Fitting a minibinder to an acidic loop and a hydrophobic patch

A site that sets acidic side chains beside hydrophobic ones asks a binder to do two things at once: supply positive charge where carboxylates cluster, and cover the nonpolar surface without crowding it. The target here, a bacterial Phage P1-related protein, presented such a site to a three-helix minibinder of 65 residues. All structures were predicted, and every effect on binding was computed from those models rather than measured.

Target sequence: MNTPPELIAFAGFDSWNDYENEIYAIYLETVVNANLLFLNTPVKVRFRPTTKDKAFGFWHLISEAADQNNKDEDDRLPDLKRCERIRWVAWCITNAHQAGFLYWENQRGRETHVVIWAEHLDFVVILAKRKTDLDEKYYLLKTAYCLREHTKRKLRKEY

Starting binder: MTEEEKKVRKVAKKVFKRKGVEYTEELQELLDEMFFGRKLPKGSTKEERKLARDFLKEYYKVARE

Computed backbone of the complex, before any changes:
């Protein structure tokens, strides 16, 4: 299994604002502007609506909604473990075919998701299968998260 | 308890004392979720979540005192 990219630790920054901006710059570099592919198919992000001039997709990578029934984009709680692993998102997508990764499709209502699991690192990336107006296939990056021990058993059964 | 956990709790006590806010178990659980990826506390209020987010803005300033 390849070694994961460096963690971007909050401890190395003088303020939260500087950290948030650096994590966002890395997201733009590695995810938005990198011509990211999953198995030779483009991976795209949802940019709008923005919050604090940062993309919708960014906030959904690094934070959690407080209320599943009343989602407020201004009322999300940052997750430092996900922030630290911002480089892991693109790394998992591009290396999903290699040893140490598992990936499969999972039906979620009317939407088909791809689950990408860096098995020994307890990290998961979720894509949704989509098509353009011209019927061209692409993936939409939905979220990424760290696994707990309890959840690993459930996820392995899905696989 | 890890050294990182002890530090966050020490800083949190200072920050919330200065704000005149009681440092409750509910706030501690929100900080634990943000810093350590622990399970989401049920029933937190918008006010508590705002306090937790604002804590991030103060963290290094107070931690370095």
């Amino acid at each position: 299994m390849n070694t994961p990219p460096e963690l971007i630790a909050f401890a190395g920054f003088d303020s939260w604002n500087d950290y948030e901006n650096e994590i966002y710059a890395i997201y733009l570099e590695t995810v938005v502007n990198a011509n990211l592919l999953f198995l030779n198919t483009p991976v795209k992000v949802r940019f709008r609506p923005t919050t604090k001039d940062k993309a919708f997709g960014f906030w959904h990578l690094i934070s959690e909604a407080a209320d599943q029934n009343n989602k407020d984009e201004d009322d999300r709680l940052p997750d430092l473990k996900r922030c630290e692993r911002i480089r892991w998102v693109a790394w998992c997508i591009t290396n999903a075919h290699q040893a140490g990764f598992l990936y499969w499709e999972n039906q979620r209502g009317r939407e088909t998701h791809v689950v990408i699991w860096a098995e020994h690192l307890d990290f998961v990336v979720i894509l949704a299968k989509r098509k353009t107006d011209l019927d061209e296939k692409y993936y939409l990056l939905k979220t990424a998260y760290c696994l707990r021990e309890h959840t690993k058993r459930k996820l392995r059964k899905e696989y | 308890m890890t050294e990182e956990e002890k530090k966050v709790r020490k800083v949190a006590k200072k920050v919330f004392k200065r704000k005149g806010v009681e440092y409750t178990e509910e706030l501690q659980e929100l900080l634990d979720e943000m810093f350590f990826g622990r399970k989401l506390p049920k029933g937190s209020t918008k006010e508590e979540r705002k306090l937790a987010r604002d804590f991030l803005k103060e963290y290094y300033k107070v931690a370095r005192e």

An acidic target loop carried D72, D74 and D75, with the nonpolar L77, P78 and L80 just beyond. Target F10, A11, F13 and W16 offered more hydrophobic surface around another acid, D14. The binder met these with its second and third helices. Each variant was made from the best design so far, called the parent, and its substitutions were carried forward only if it came out ahead in the prediction.

The first variant combined L30M and R49K. Binder L30, in helix 2, grazed target L77, while R49, in helix 3, lay against target A66 and D75 and formed a salt bridge with the latter. Predicted affinity was far lower, and the binder could not be placed with confidence. Lysine keeps the charge but lacks arginine's broad, hydrogen-bonding guanidinium group, which may have mattered, though either substitution could have been responsible.

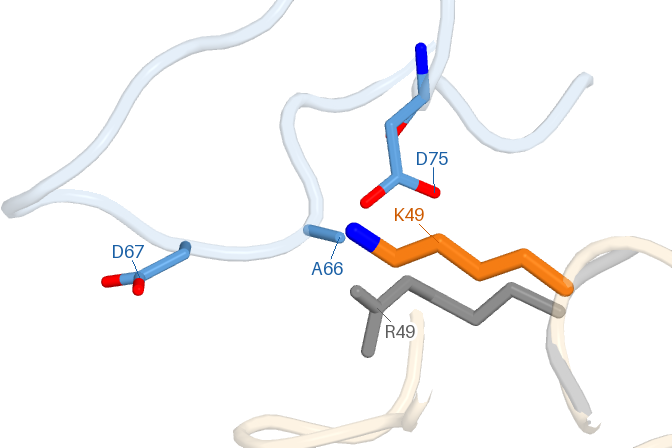
R49K laid onto the parent's pose, with the old side chain gray, the new one orange and target A66, D67 and D75 blue. The close-ups each come from a single predicted structure, whose polar contacts are dashed; the text follows the consensus of the predictions, so the two can differ.

L30F altered only the leucine that brushed target L77. This variant came out far behind in the prediction, with no reliable binding geometry. So light a contact explains little, but a rigid aromatic ring may have disturbed the binder's own packing.

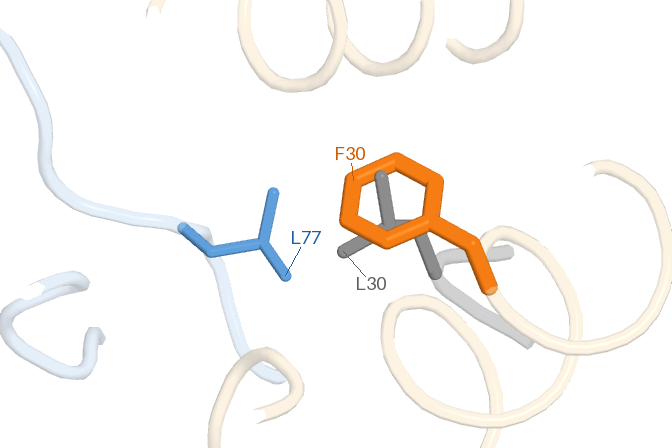
L30F laid onto the parent's pose, beside target L77.

G37D put an aspartate in a binder loop, where the glycine had made marginal contact with target R148. Predicted affinity fell sharply, and no convincing complex emerged. The loop may need glycine's backbone freedom, or the added negative charge may have been unwelcome near an acidic surface.

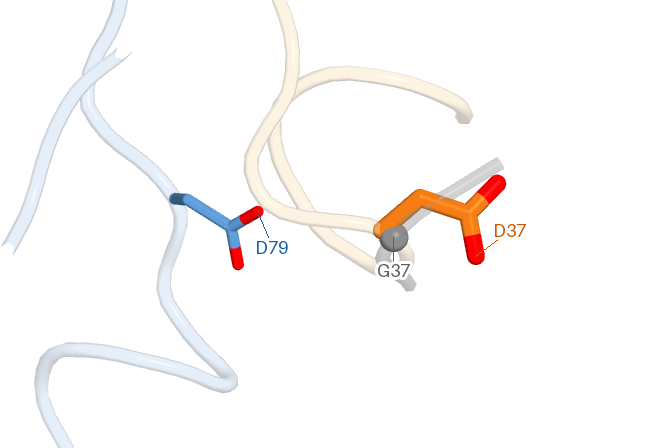
G37D laid onto the parent's pose, with target D79.

K46A replaced a helix 3 lysine that formed a salt bridge with target D72 and rested against D75. The variant came out behind in the prediction. Alanine only skimmed D75, and farther away binder Y60 lost its packing against target F13. Removing a positive charge from beside the acidic loop was the likely cost.

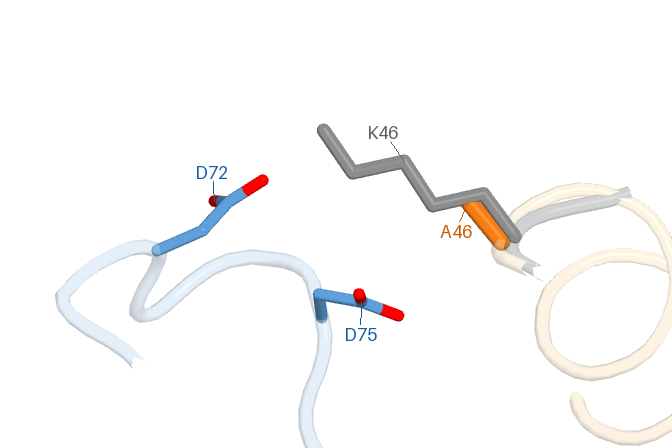
K46A with target D72 and D75.

F35Y and Y59I changed two aromatic residues, F35 lying against target L80 and Y59 against target F10. Predicted affinity was much lower, and the binder's placement became uncertain. A hydroxyl added to a nonpolar contact or the loss of a broad ring could each have done harm, and the pair did not separate them.

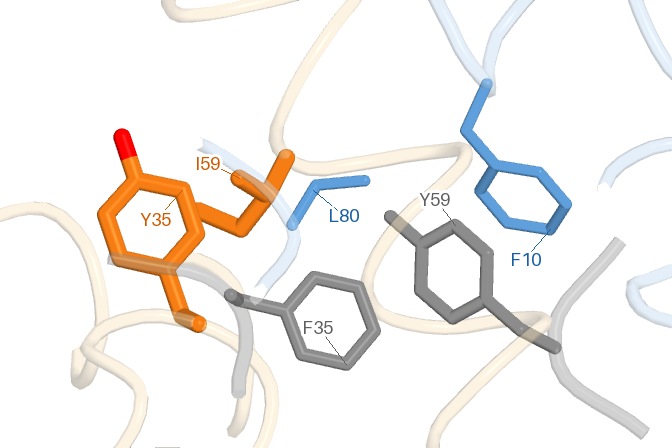
F35Y and Y59I with target F10 and L80.

R49F exchanged the arginine that touched target A66 and paired with D75 for an uncharged ring. The prediction put it far behind the parent, without a dependable pose. Phenylalanine offers packing surface but no salt bridge, which suggests that bulk alone could not do this arginine's job.

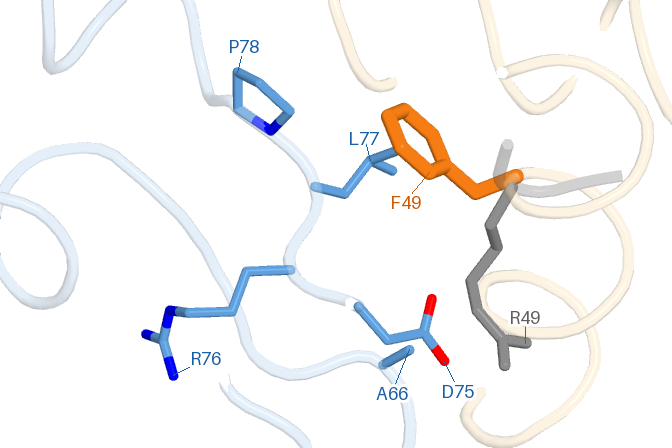
R49F laid onto the parent's pose, with target A66 and D75 through P78.

R53N, Y60V and R64K came together in helix 3. R53 had paired with target D75 and leaned on P78. Y60 had covered target F10, A11, F13 and D14 and hydrogen-bonded to the F10 backbone, while R64 had packed and paired with D14. Predicted affinity was higher, and this variant became the parent.

N53 hydrogen-bonded to the backbone of target R76, V60 touched F10 and D14, and K64 kept the salt bridge to D14. Binder K46 lost its bridge to target D72. These sparser contacts do not explain the gain, and no single substitution could be credited.

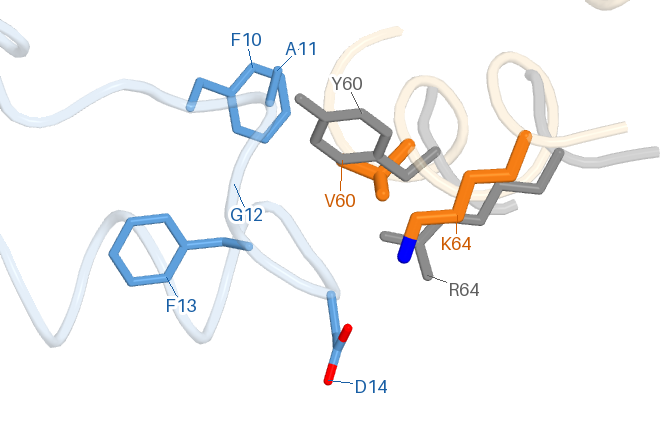
Y60V and R64K with target F10 through D14.

The next variant carried K46R, K57H and Y59F. In the new parent, K46 only brushed target D72 and D75, K57 grazed target W16, and Y59 sat against target F10. Predicted affinity was about the same, so the parent stayed. R46 bridged to both aspartates, H57 packed against W16 and hydrogen-bonded to target N17, and F59 still met F10. New polar contacts may only repay the cost of stripping water from the groups involved.

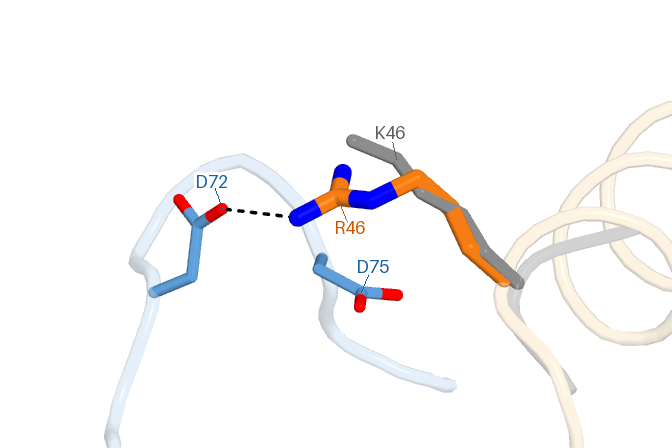
K46R with target D72 and D75.

N53R returned arginine to the position where asparagine had bonded to the backbone of target R76. It came out ahead in the prediction and was carried forward. R53 formed a salt bridge with target D75, hydrogen-bonded to the backbones of D74 and R76, and lay against P78. Binder K46 also regained its hold on target D72 and D75. A long cationic side chain apparently suited this loop, implying that the earlier gain had come from position 60, position 64 or both.

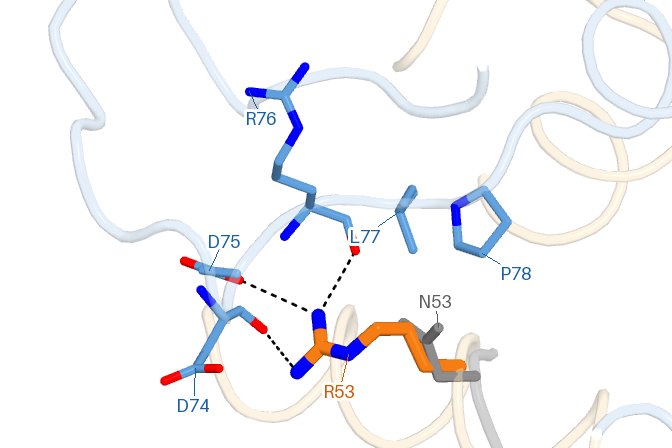
N53R with target D74 through P78.

F36L, L40Y and E48M were tried together. Binder F36 had skimmed target K81, the loop residue L40 had rested on target A66, and E48 had no lasting target contact. The variant drew level in the prediction and was not kept. L36 still skimmed K81, while Y40 and M48 made no steady contact. Salt bridges appeared from binder E4 to target K81 and from binder K39 to target E64, but K46 and R53 lost some contacts with the acidic loop, so gains and losses may have cancelled.

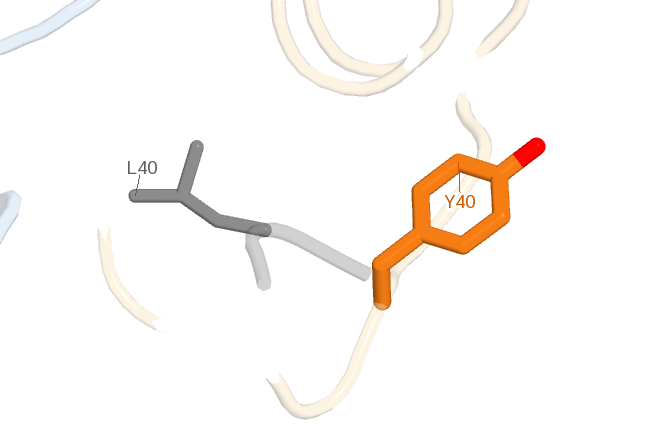
L40Y with the parent laid onto the new pose, and no target residue near enough to draw.

K46R was then made alone, at a lysine that again paired with target D72 and touched D75. Predicted affinity hardly moved, and the parent kept its lysine. Arginine preserved those contacts and added a salt bridge to D75, so either positive side chain seemed sufficient here.

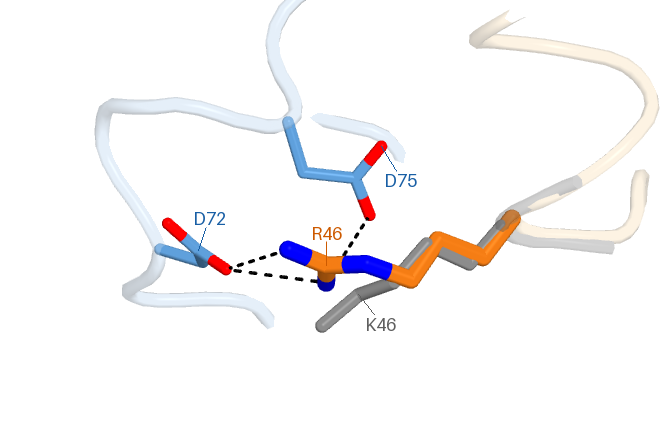
K46R beside target D72 and D75.

R53P replaced the arginine that engaged target D74, D75, R76 and P78. The result was a far lower predicted affinity and no trustworthy pose. Proline lacks both the charge and the backbone NH that a helix uses, so it probably distorted helix 3 as well as removing the salt bridge.

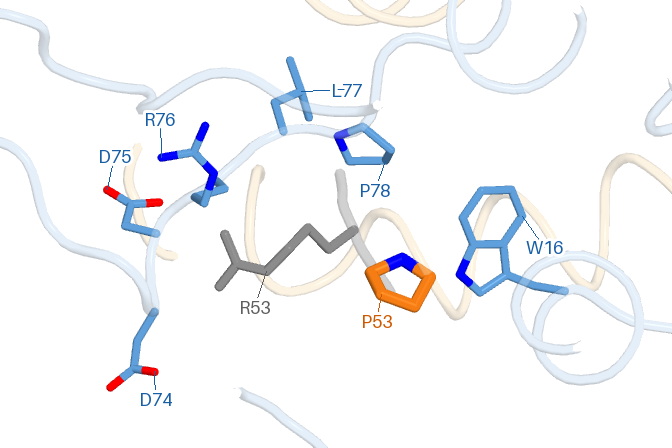
R53P with target W16 and D74 through P78.

F36G and K46Q changed the ring that grazed target K81 and the lysine paired with target D72. This variant fell far behind in the prediction and could not be docked confidently. Losing the charge probably hurt, as with K46A, and glycine may also have loosened helix 2, but their shares were not resolved.

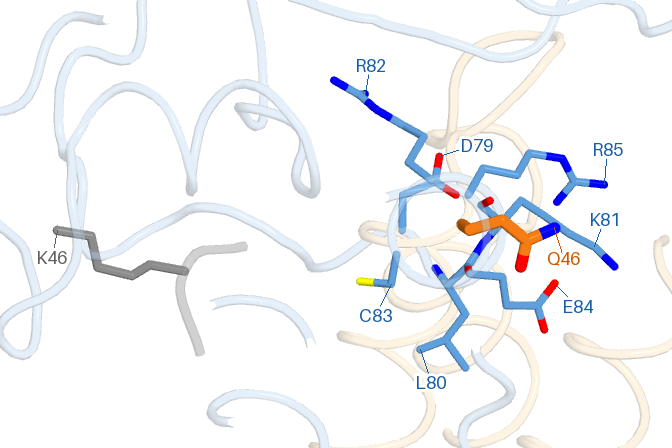
K46Q laid onto the parent's pose, with target D79 through R85.

E33A and V60L altered a helix 2 glutamate that lightly touched target E64 and the valine resting on target F10 and D14. Predicted affinity rose, and both passed into the parent. L60 reached across target F10, A11, F13, D14 and S15, while A33 just grazed target D79. Binder R49 and R53 gained packing against target L77, and L40 against target E64, although R53 lost its backbone hydrogen bonds and K46 its packing against D75. Leucine may have filled the patch better, and alanine may have eased repulsion between acids, but neither was tested alone.

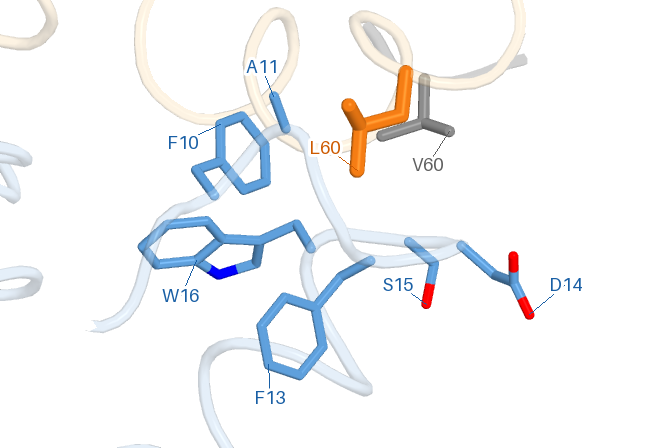
V60L with target F10, A11 and F13 through W16.

L60K put a lysine in place of the leucine spanning that patch. The prediction showed little difference, and leucine stayed. K60 lay along target F10, A11, D14 and S15 and hydrogen-bonded to the backbones of F10, A11 and F13. Elsewhere, packing against target D75 passed from binder R49 to K46, and F35 lost contact with target F10. Lysine's hydrocarbon stem probably stood in for leucine while its tip found polar partners.

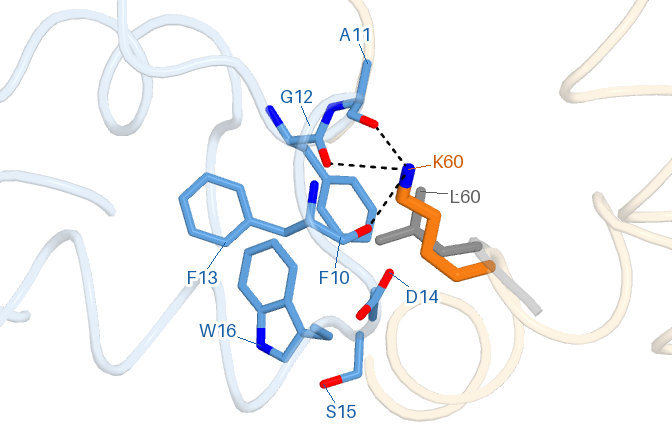
L60K with target F10 through W16.

R49Y was next combined with L60K. The arginine had touched target A66, D75 and L77 and formed a salt bridge with D75, while the leucine had covered the patch around target F10. Predicted affinity dropped steeply, leaving no credible pose. Since L60K alone had been neutral, R49Y was the likely cause, in keeping with R49F.

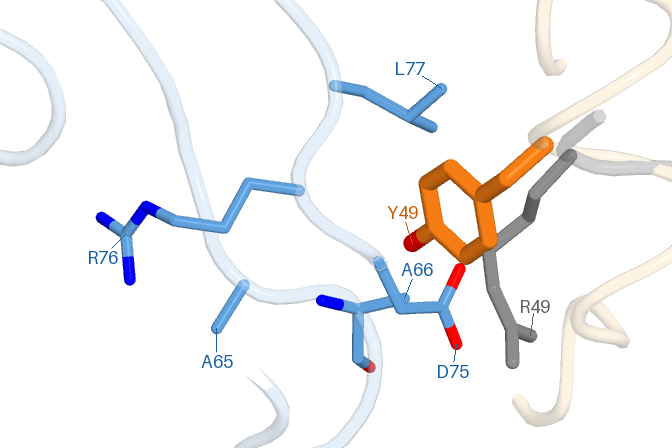
R49Y laid onto the parent's pose, with target A65, A66 and D75 through L77.

V11I and K13R changed two helix 1 residues that had no persistent contact with the target. Predicted affinity was essentially unchanged, and the parent was retained. Neither new side chain engaged the target, so these conservative changes presumably left the interface alone.

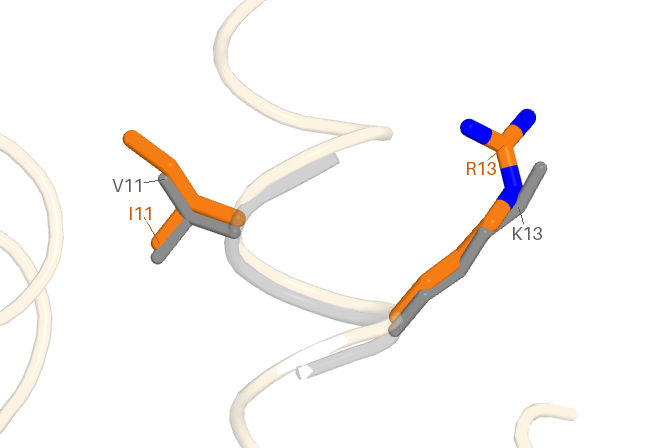
V11I and K13R, with no target residue near enough to draw.

L56I and L60Y replaced two leucines, one lying against target W16 and P78 and the other on the patch around target F10. The pair came out behind in the prediction. I56 kept its partners and added target L80, while Y60 touched F10, F13 and D14 and bonded to the F13 backbone but missed A11 and S15. Binder F35 lost target F10, and binder R38 lost its backbone hydrogen bond to target R148. The rigid ring or the β-branched isoleucine may have shifted how the binder sat.

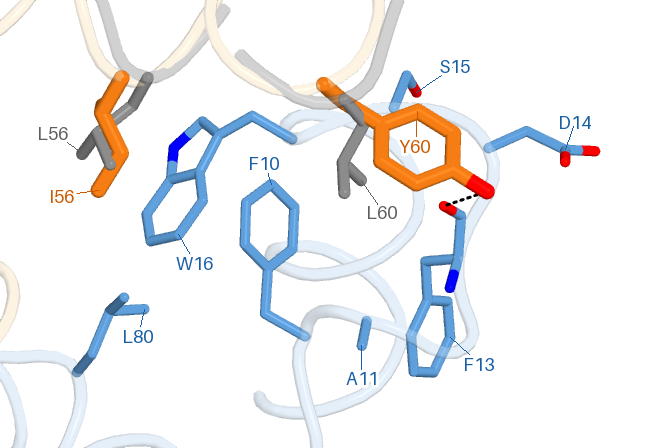
L56I and L60Y with target residues including F10, F13, D14, W16 and L80.

F35W, L40Y and R49W placed large rings at three positions. F35 had contacted target F10 and L80, L40 had lain against target E64, A66 and L77, and R49 had packed on A66 and L77 while pairing with D75. Predicted affinity was far lower, with no well-defined complex. That matched the other aromatic replacements of R49, although crowding at positions 35 or 40 could have contributed.

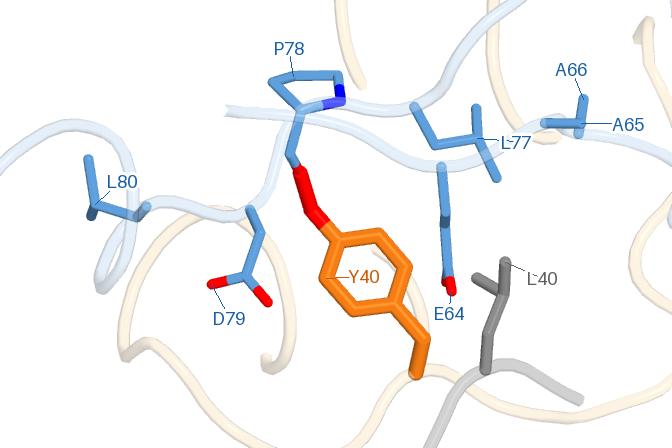
L40Y with target E64 through A66 and L77 through L80.

The best design of the series was the parent established by E33A and V60L. It differed from the start by E33A, Y60L and R64K, had a confidently modelled interface, and came out far ahead of the start in the prediction.

Final binder: MTEEEKKVRKVAKKVFKRKGVEYTEELQELLDAMFFGRKLPKGSTKEERKLARDFLKEYLKVAKE

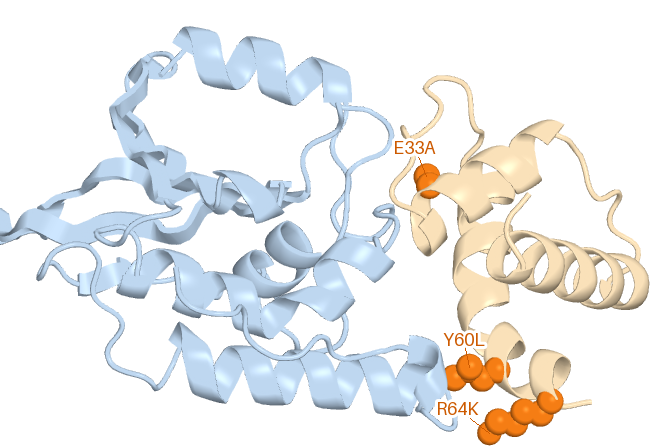
The whole final complex, with the target pale blue, the binder pale orange and the side chains that differ from the start as orange spheres.

Against this target, the predictions favor a row of positive side chains on helix 3 facing the acidic loop. Lysine or arginine at binder position 46 serves target D72, and arginines at 49 and 53 pair with D75 while packing against L77. At the far end of the helix, K64 pairs with target D14.

They also favor nonpolar cover alongside those charges: binder L56 on target W16 and P78, an aromatic ring at 59 on target F10, and a flexible chain such as leucine or lysine at 60. In the best model, binder M34 packs against target L77 and P78 and makes a backbone hydrogen bond with L80, F35 covers target F10 and L80, and L40 rests on target E64, A66 and L77. The backbones of binder G37 and R38 bond to target R148.

The predictions disfavor aromatic rings at 30 or 49, loss of charge at 46, asparagine and especially proline at 53, and aspartate in place of G37. They also give no reason to collect contacts for their own sake, since extra salt bridges and hydrogen bonds often left predicted affinity where it was.